# Fitting a minibinder to an FHA domain-containing protein

An arginine sits at the end of a short helix on our target, an FHA domain-containing protein from Nocardioides. Just beyond it comes a loop of glycine, valine and alanine, and nearby lie a charged loop and the end of a strand. The structures here are computed, and every change in binding is a prediction, not a measurement.

The target sequence is: PAAARASIVTPRPPTAEEVSTAFAATPNETVHIADSIAALHADDGTRVPLDRDYVLGRDPRQDPTVVRGVAAPVQVDDGEQLISRIHAYVSVHGDGVTVRDAGSANGTFVAAPGAAAWTRIGPDPTPVPVGHSLRLGLRVYTHVPAEVPDV

The starting 72-residue minibinder is: SEELERMVKEIEELLPKYLMSEGASKEVYEDLKRRIERALKLARKEGDEKAIKKLKLFGNKFKYFYEVNKNN

The predicted pose of the binder on its target:
């Protein structure tokens, strides 16, 4: 008989075409170019604006940086229970974005557009340039630019 | 300009001190707000897009901190 699915399939890194789609995913939010803001574009279509620091996790509200208002929480849905309560820290700088693993049980991963495989990161800050993606559990976020072209 | 660079550097040095404080002093918040507004005015006059982006980020960070903590 077909065996019950005993394993969870981890999403592959986004292709260059999928990254391009993420760049264009809000075509009707007409915004003056000067008002555009870079974001982490989630695989469910939502965007996390990169105008502050974040803590990503299944239930990140208790992280000390969230309690103190230094970072904002991003609650990540986790139907497969692969995401730690406090999973990763996203830091926004004047010249870019870095991510750190917060001691997660299953790891935090990054990939360039079209990469063949994910790269596991550690507790030290890792850059996530525009077009690159990060993954925790089965959830993928792509760094999209401040000035997303309309086609 | 040297003036804009000095203004931005001063704000950059003040931000972590404010974020490390146990309270959200309204006096410090208003001072930071004034400093950022002045620097933004100059940055826009000079067309310094990198400074504008940095100043907006600083403004968002200290405003969020203040809003979370203002009842302390």
């Amino acid at each position: 008989p077909a065996a019950a699915r005993a394993s969870i399939v981890t999403p592959r890194p986004p292709t260059a075409e999928e990254v391009s789609t993420a760049f264009a995913a809000t075509p009707n939010e007409t915004v003056h170019i000067a008002d555009s803001i870079a974001a982490l574009h989630a695989d469910d279509g939502t965007r996390v604006p990169l105008d502050r620091d974040y803590v990503l996790g299944r239930d990140p509200r208790q992280d000390p940086t969230v309690v103190r208002g230094v970072a904002a929480p991003v609650q990540v849905d986790d139907g497969e229970q692969l995401i730690s309560r406090i999973h990763a820290y996203v830091s926004v700088h004047g010249d870019g974005v870095t991510v750190r693993d917060a001691g997660s049980a299953n790891g935090t991963f990054v990939a360039a557009p079209g990469a063949a495989a994910w790269t596991r990161i550690g507790p030290d800050p890792t850059p996530v340039p525009v077009g690159h993606s990060l993954r925790l559990g089965l959830r993928v976020y792509t760094h999209v630019p401040a000035e997303v072209p309309d086609v | 300009s040297e003036e804009l660079e000095r203004m931005v550097k001063e704000i950059e040095e003040l931000l972590p001190k404010y974020l490390m404080s146990e309270g959200a002093s309204k006096e410090v918040y208003e001072d930071l707000k004034r400093r950022i507004e002045r620097a933004l005015k100059l940055a826009r006059k000079e067309g310094d897009e990198k400074a504008i982006k940095k100043l907006k980020l600083f403004g968002n960070k200290f405003k969020y901190f203040y809003e979370v903590n203002k009842n302390n």

The binder presents mainly its third helix, with a little help from its first. Each mutant is built on and compared with the best design so far, which we call the parent.

## The aromatic pair on helix 3

Would the binder bind better or worse after L57T/Y64V/F65L? Far worse, by prediction. In the parent, L57 rests on the target's D51, V92 and H93, Y64 on its R52, G69 and A72, and F65 on its V70. All three side chains shrink, and no reliable complex emerges, plausibly because too much contact surface is gone.

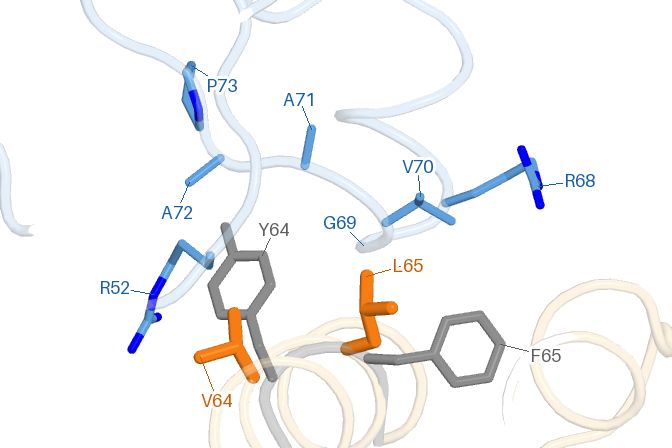
Y64V and F65L laid onto the parent's pose near target R52, G69, V70 and A72, with old side chains gray, new ones orange and target residues blue. Each close-up shows one of several predicted models, with close polar atoms joined by dashes; the discussion ignores those that don't recur across predictions.

Does L19V/M20F/Y64F bind better or worse than the parent? Predicted binding drops sharply. The parent's L19 makes a backbone hydrogen bond to target R68, which M20 only grazes. The mutant reshapes both side chains and removes the hydroxyl of Y64. Its placement is too uncertain to show which change matters.

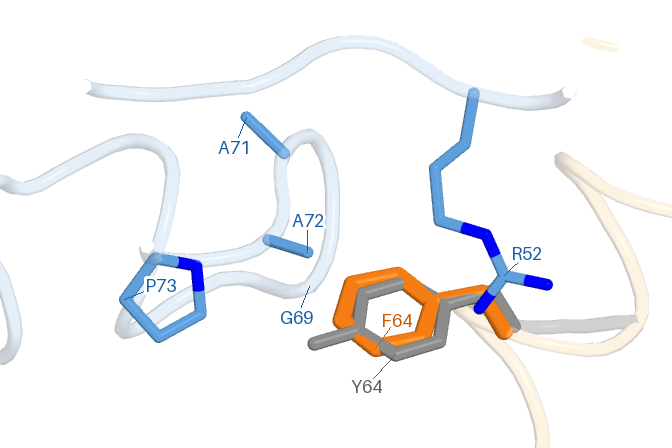
Y64F near target R52, G69 and A72.

What happens to binding with M20F/Y64L/F65M? It is expected to get much weaker, and the binder finds no convincing position. Leucine and methionine keep positions 64 and 65 hydrophobic, but they may be poor substitutes for flat rings lying against the target's G69 and V70.

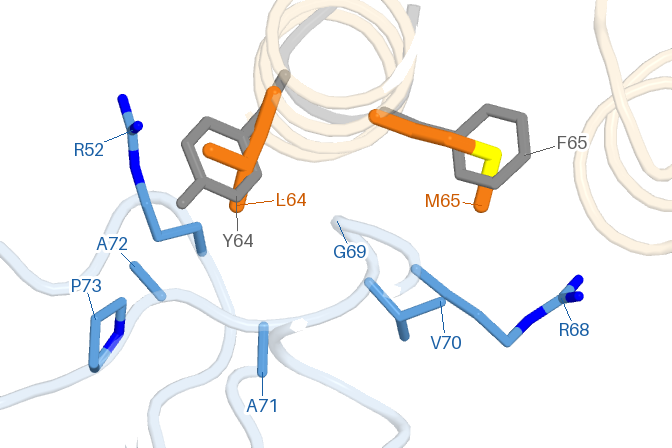
Y64L and F65M near target R52, G69, V70 and A72.

## Beside the target's D51

Does L32I/E37R/N60R improve recognition of the target? No, predicted recognition worsens. Binder positions 32 and 37, on helix 2, make no lasting contact before or after. Arginine at 60 might seem a natural partner for target D51, but it only leans on it, as asparagine did, without forming a salt bridge. The binder's L19 gains contact with target V70, so the contacts leave the decline unexplained.

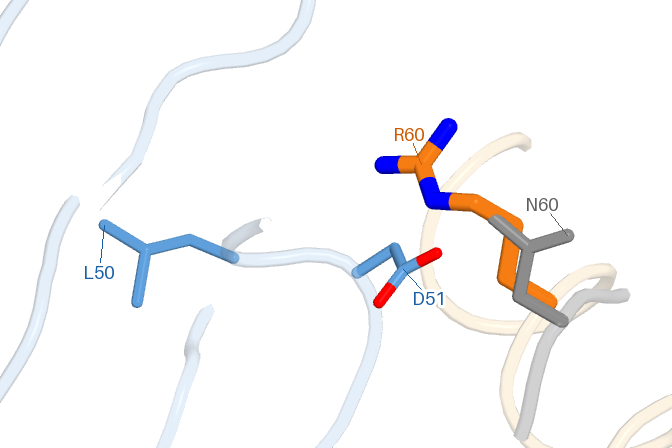
N60R beside target L50 and D51.

Is K53I/N60H/F65H an improvement? Yes, it is predicted to bind better, and it becomes the parent. Binder position 53 goes from no stable contact to brushing target G94, and H60 keeps the contact with D51. H65 moves from the target's V70 to G69, while the binder's L19 settles against V70. Histidine offers a flat ring that can also hydrogen bond, which may suit these partly polar surfaces, though no single mutation can take the credit.

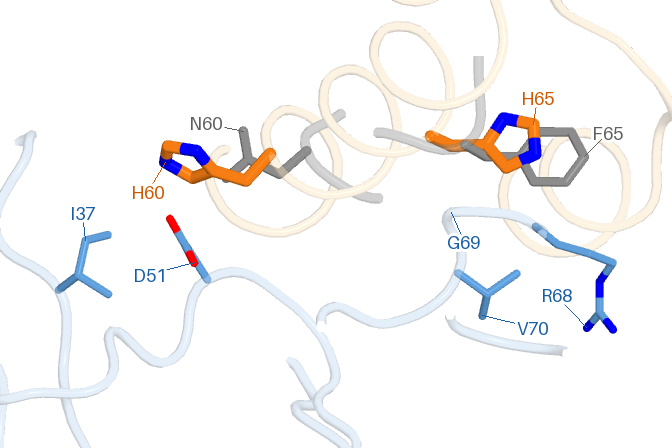
F65H and N60H with target D51, R68, G69 and V70.

## The binder's loop and helix 2

Would binding be better or worse after A24P/L32I/E37R? Neither; it should be similar, so the parent stays. None of these positions holds onto the target in either form, although a backbone hydrogen bond from binder L19 to target R68 appears. Since L32I and E37R seem tolerated here, N60R becomes the likelier cause of the earlier decline.

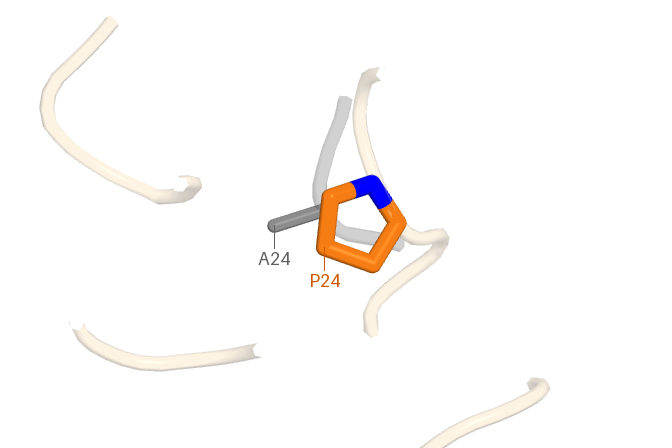
A24P, with no target residue close enough to be drawn.

## The middle of helix 3

How does K56Y/L57F/H60L compare with the parent? Its computed binding is far poorer, and the binder shifts. K56 had a salt bridge to target D35, whereas Y56 lies against the target's P14, V19 and I33. F57 keeps target V92 and H93 but trades D51 for G94, and L60 stays on D51.

The binder also gains backbone hydrogen bonds from M20 and S21 to target R68, and its I53 presses on G94. New contacts need not mean a better fit: these may not repay the lost charge pair and the displacement.

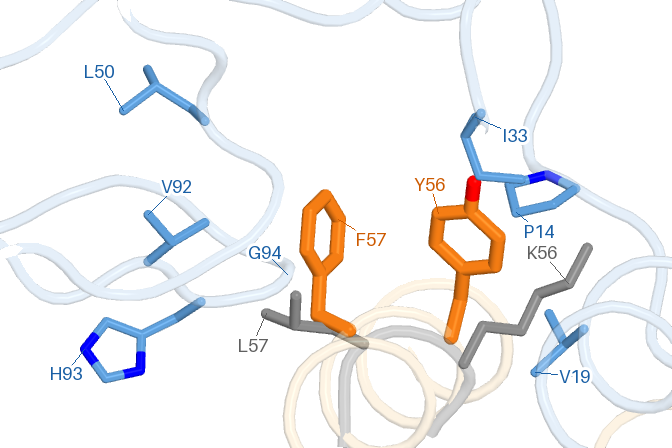
L57F and K56Y near target P14, V19, I33, V92, H93 and G94, with the parent laid onto the new pose.

What does L32I/H60R/F62L do to binding? It weakens it in the prediction. R60 touches target I37 as well as D51, again without a salt bridge, and binder L19 loses target V70. Positions 32 and 62 stay off the interface, although F62L could disturb the binder's own packing. Once more, a positive charge beside D51 brings no evident reward.

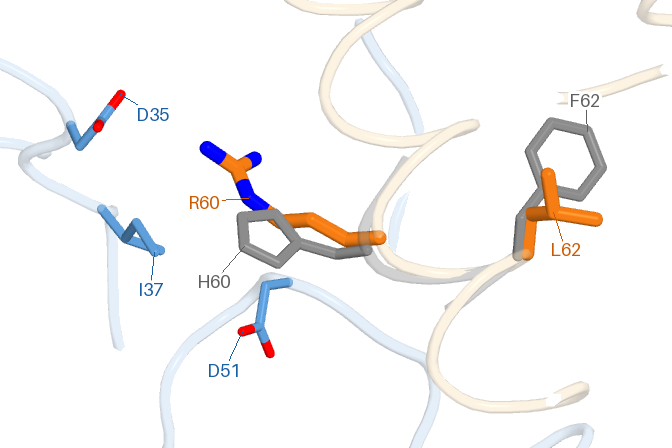
H60R and F62L with target D35, I37 and D51.

Does R44Y/I53S/L57Y sharpen recognition? No, modelled recognition is much worse, with no dependable pose. The binder's R44 had no regular contact and I53 only skimmed target G94. That casts suspicion on L57Y, which puts a large, polar-tipped ring where leucine fitted among target D51, V92 and H93.

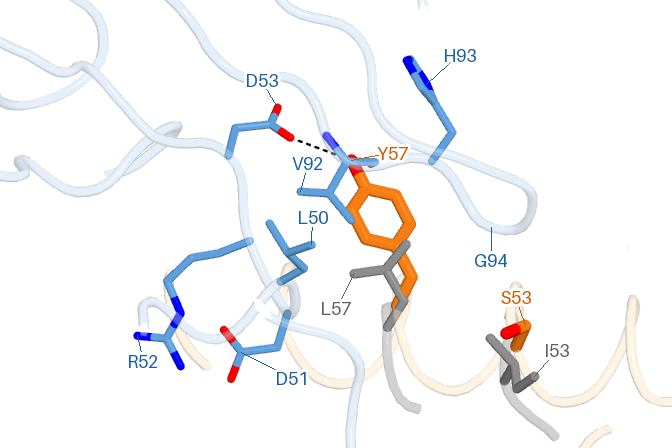
L57Y and I53S near target D51, V92, H93 and G94.

Does R44W/L57D/N69G represent an improvement? No, it is a large predicted regression, and the complex cannot be placed with confidence. Aspartate at 57 would bring a negative charge up to target D51 and remove hydrophobic cover from V92. Glycine at 69 deletes the side chain that hydrogen bonded to the target's R68 backbone. Either could contribute.

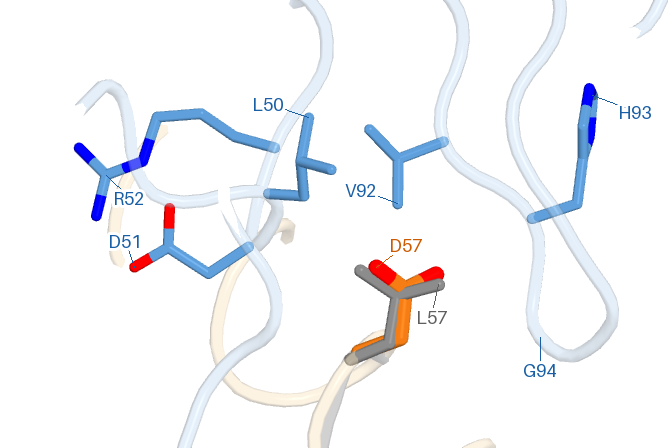
L57D laid onto the parent's pose near target D51, V92 and H93.

Would K56R/L57I/K61R help or hurt? It is expected to hurt badly, leaving no clear binding arrangement. The parent's K56 pairs with target D35. Its K61 lies along target R52, forms a salt bridge with D53 and hydrogen bonds to the V92 backbone. The mutations preserve charge and hydrophobicity, so shape may be the problem: arginine has a broader tip than lysine, and isoleucine branches closer to the backbone than leucine.

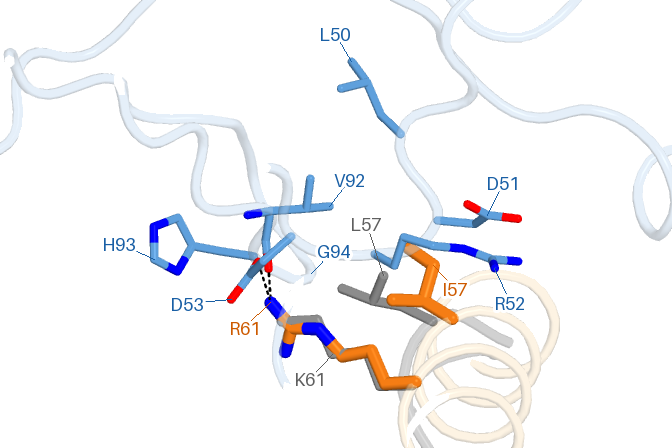
L57I and K61R near target D51, R52, D53, V92 and H93.

Is K54L/L57F/V68A a stronger or weaker binder than the parent? Much weaker, as modelled, and it sits differently. Position 54 leaves target G94 for P64, T65 and R68, while F57 abandons the leucine's site for target D53, T65 and V70. A68 loses the valine's contact with G69, and the binder's L19 and H65 let go of V70 and G69. Both mutants carrying F57 shift, suggesting that the ring fits the original site poorly.

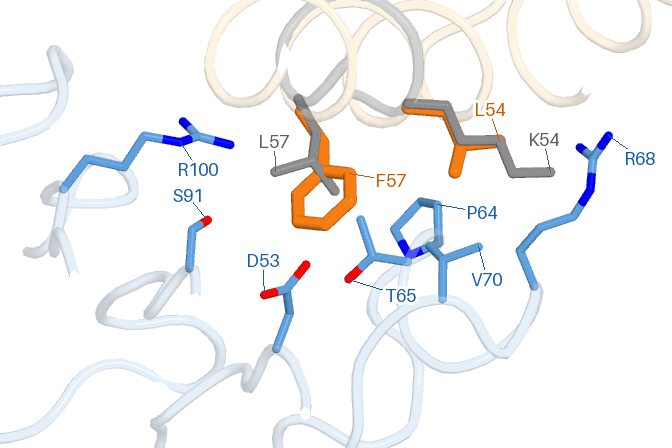
L57F and K54L near target D53, T65, R68 and V70, with the parent laid onto the new pose.

## Helix 1 and the far end of helix 3

What happens with L19F/R44K/H60I? Predicted binding falls steeply, and no trustworthy pose remains. The parent's L19 contacts target V70, H60 contacts D51, and R44 is off the interface. Isoleucine could not offer the aspartate a polar partner as histidine can, but its effect is inseparable from that of the other mutations.

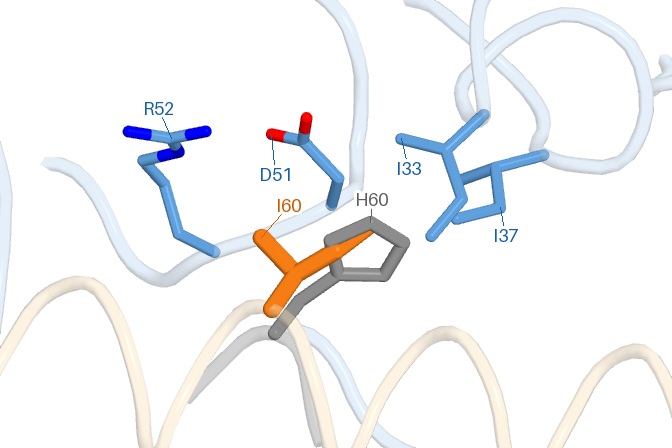
H60I near target I33, I37, D51 and R52.

Does L19Y/E37R/N69E improve recognition? Yes, predicted recognition improves, and this mutant becomes the parent. Y19 keeps the contact with target V70, perhaps covering it better with its broad ring, while R37 stays away from the target. E69 gives up the asparagine's hydrogen bond to the target's R68 backbone and only grazes that residue, though their opposite charges may help. The binder's H65 leaves target G69 and now hydrogen bonds to the R68 backbone. Which mutation drives the gain is unresolved.

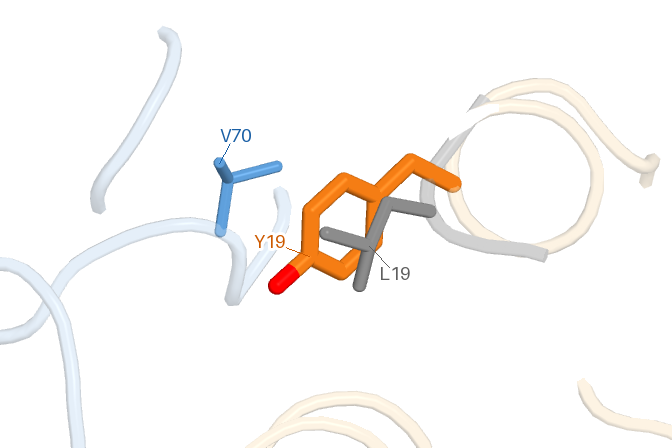
L19Y against target V70.

## Along the contact face of helix 3

Is I53V/K54N/Y64F a step up? No, a step down in computed binding. V53 brushes target G94 as isoleucine did, but N54 barely reaches that glycine, where lysine rested on it. F64 retains target R52, G69 and A72 and adds A71. The ring alone can evidently hold these contacts, so the cost may lie in the missing hydroxyl or the shorter side chain at 54.

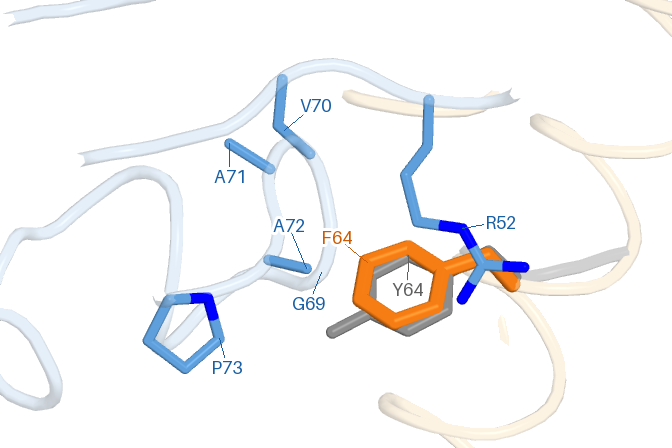
Y64F with target R52, G69, A71 and A72.

Would Y19L/H60R/V68K bind better or worse? Far worse, the prediction says, with no settled pose. The mutant removes the ring from target V70 and returns arginine to the spot beside D51. It also replaces the compact valine on target G69 with a long lysine, whose charge might be unwelcome near the target's R68.

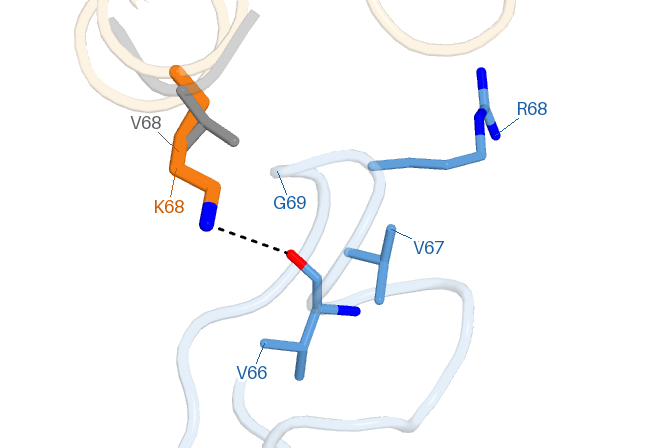
V68K near target V66, V67, R68 and G69.

Does L57I/Y64F/H65V beat the parent? No, expected binding drops a long way, and the binder's position becomes uncertain. Valine cannot reproduce the side-chain hydrogen bonding available to H65 at the target's R68 backbone. The mutant also reshapes the side chain against target D51, V92 and H93 and strips the hydroxyl from Y64, so several losses may add up.

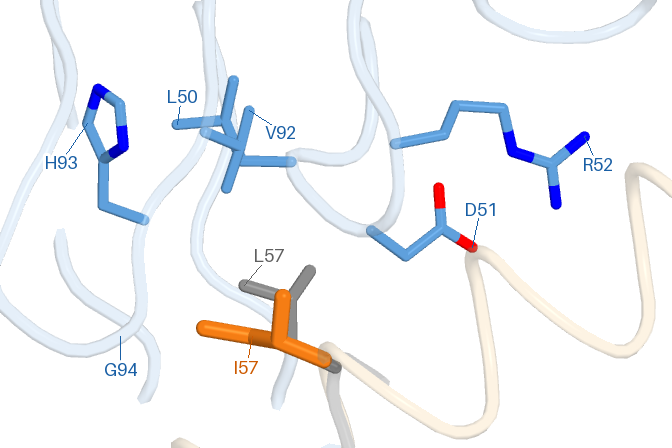
L57I laid onto the parent's pose near target D51, V92 and H93.

## What this target wants

The best design carries K53I/N60H/F65H and L19Y/E37R/N69E. It is predicted to bind far better than the start, with a confidently modelled interface.

Its sequence is: SEELERMVKEIEELLPKYYMSEGASKEVYEDLKRRIRRALKLARKEGDEKAIIKLKLFGHKFKYHYEVEKNN

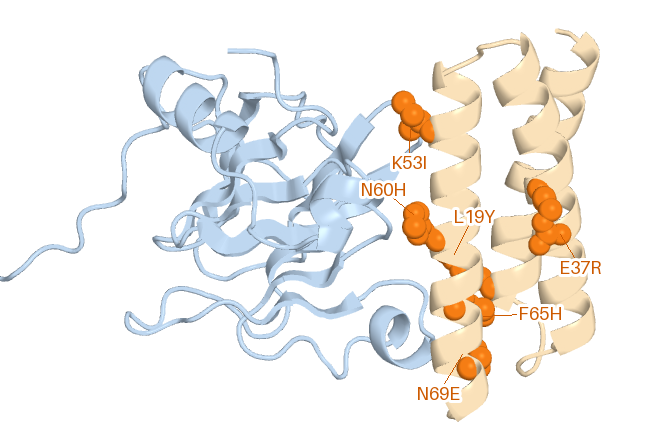
The final complex, with the target pale blue, the binder pale orange and side chains that differ from the start shown as orange spheres.

Because mutations came in groups, the preferences at single positions are inferences. The predictions favor leucine at binder position 57, against target D51, V92 and H93: every mutant replacing it fares far worse, whether with a ring, a polar group or isoleucine. They also favor tyrosine at 64, across target R52, G69 and A72, and lysine at 61, which reaches both the D53 charge and the V92 backbone.

Around that core, the favored design has histidine at 60 beside target D51 and histidine at 65 hydrogen bonding to the R68 backbone. A tyrosine at 19 covers target V70, a compact valine at 68 meets G69, and a long lysine at 54 rests on G94.

The changes to avoid, on these predictions, are reshaping L57, trimming Y64, and putting arginine or an aliphatic side chain at 60. Extra bulk that moves the helix is also disfavored, even when it brings new contacts.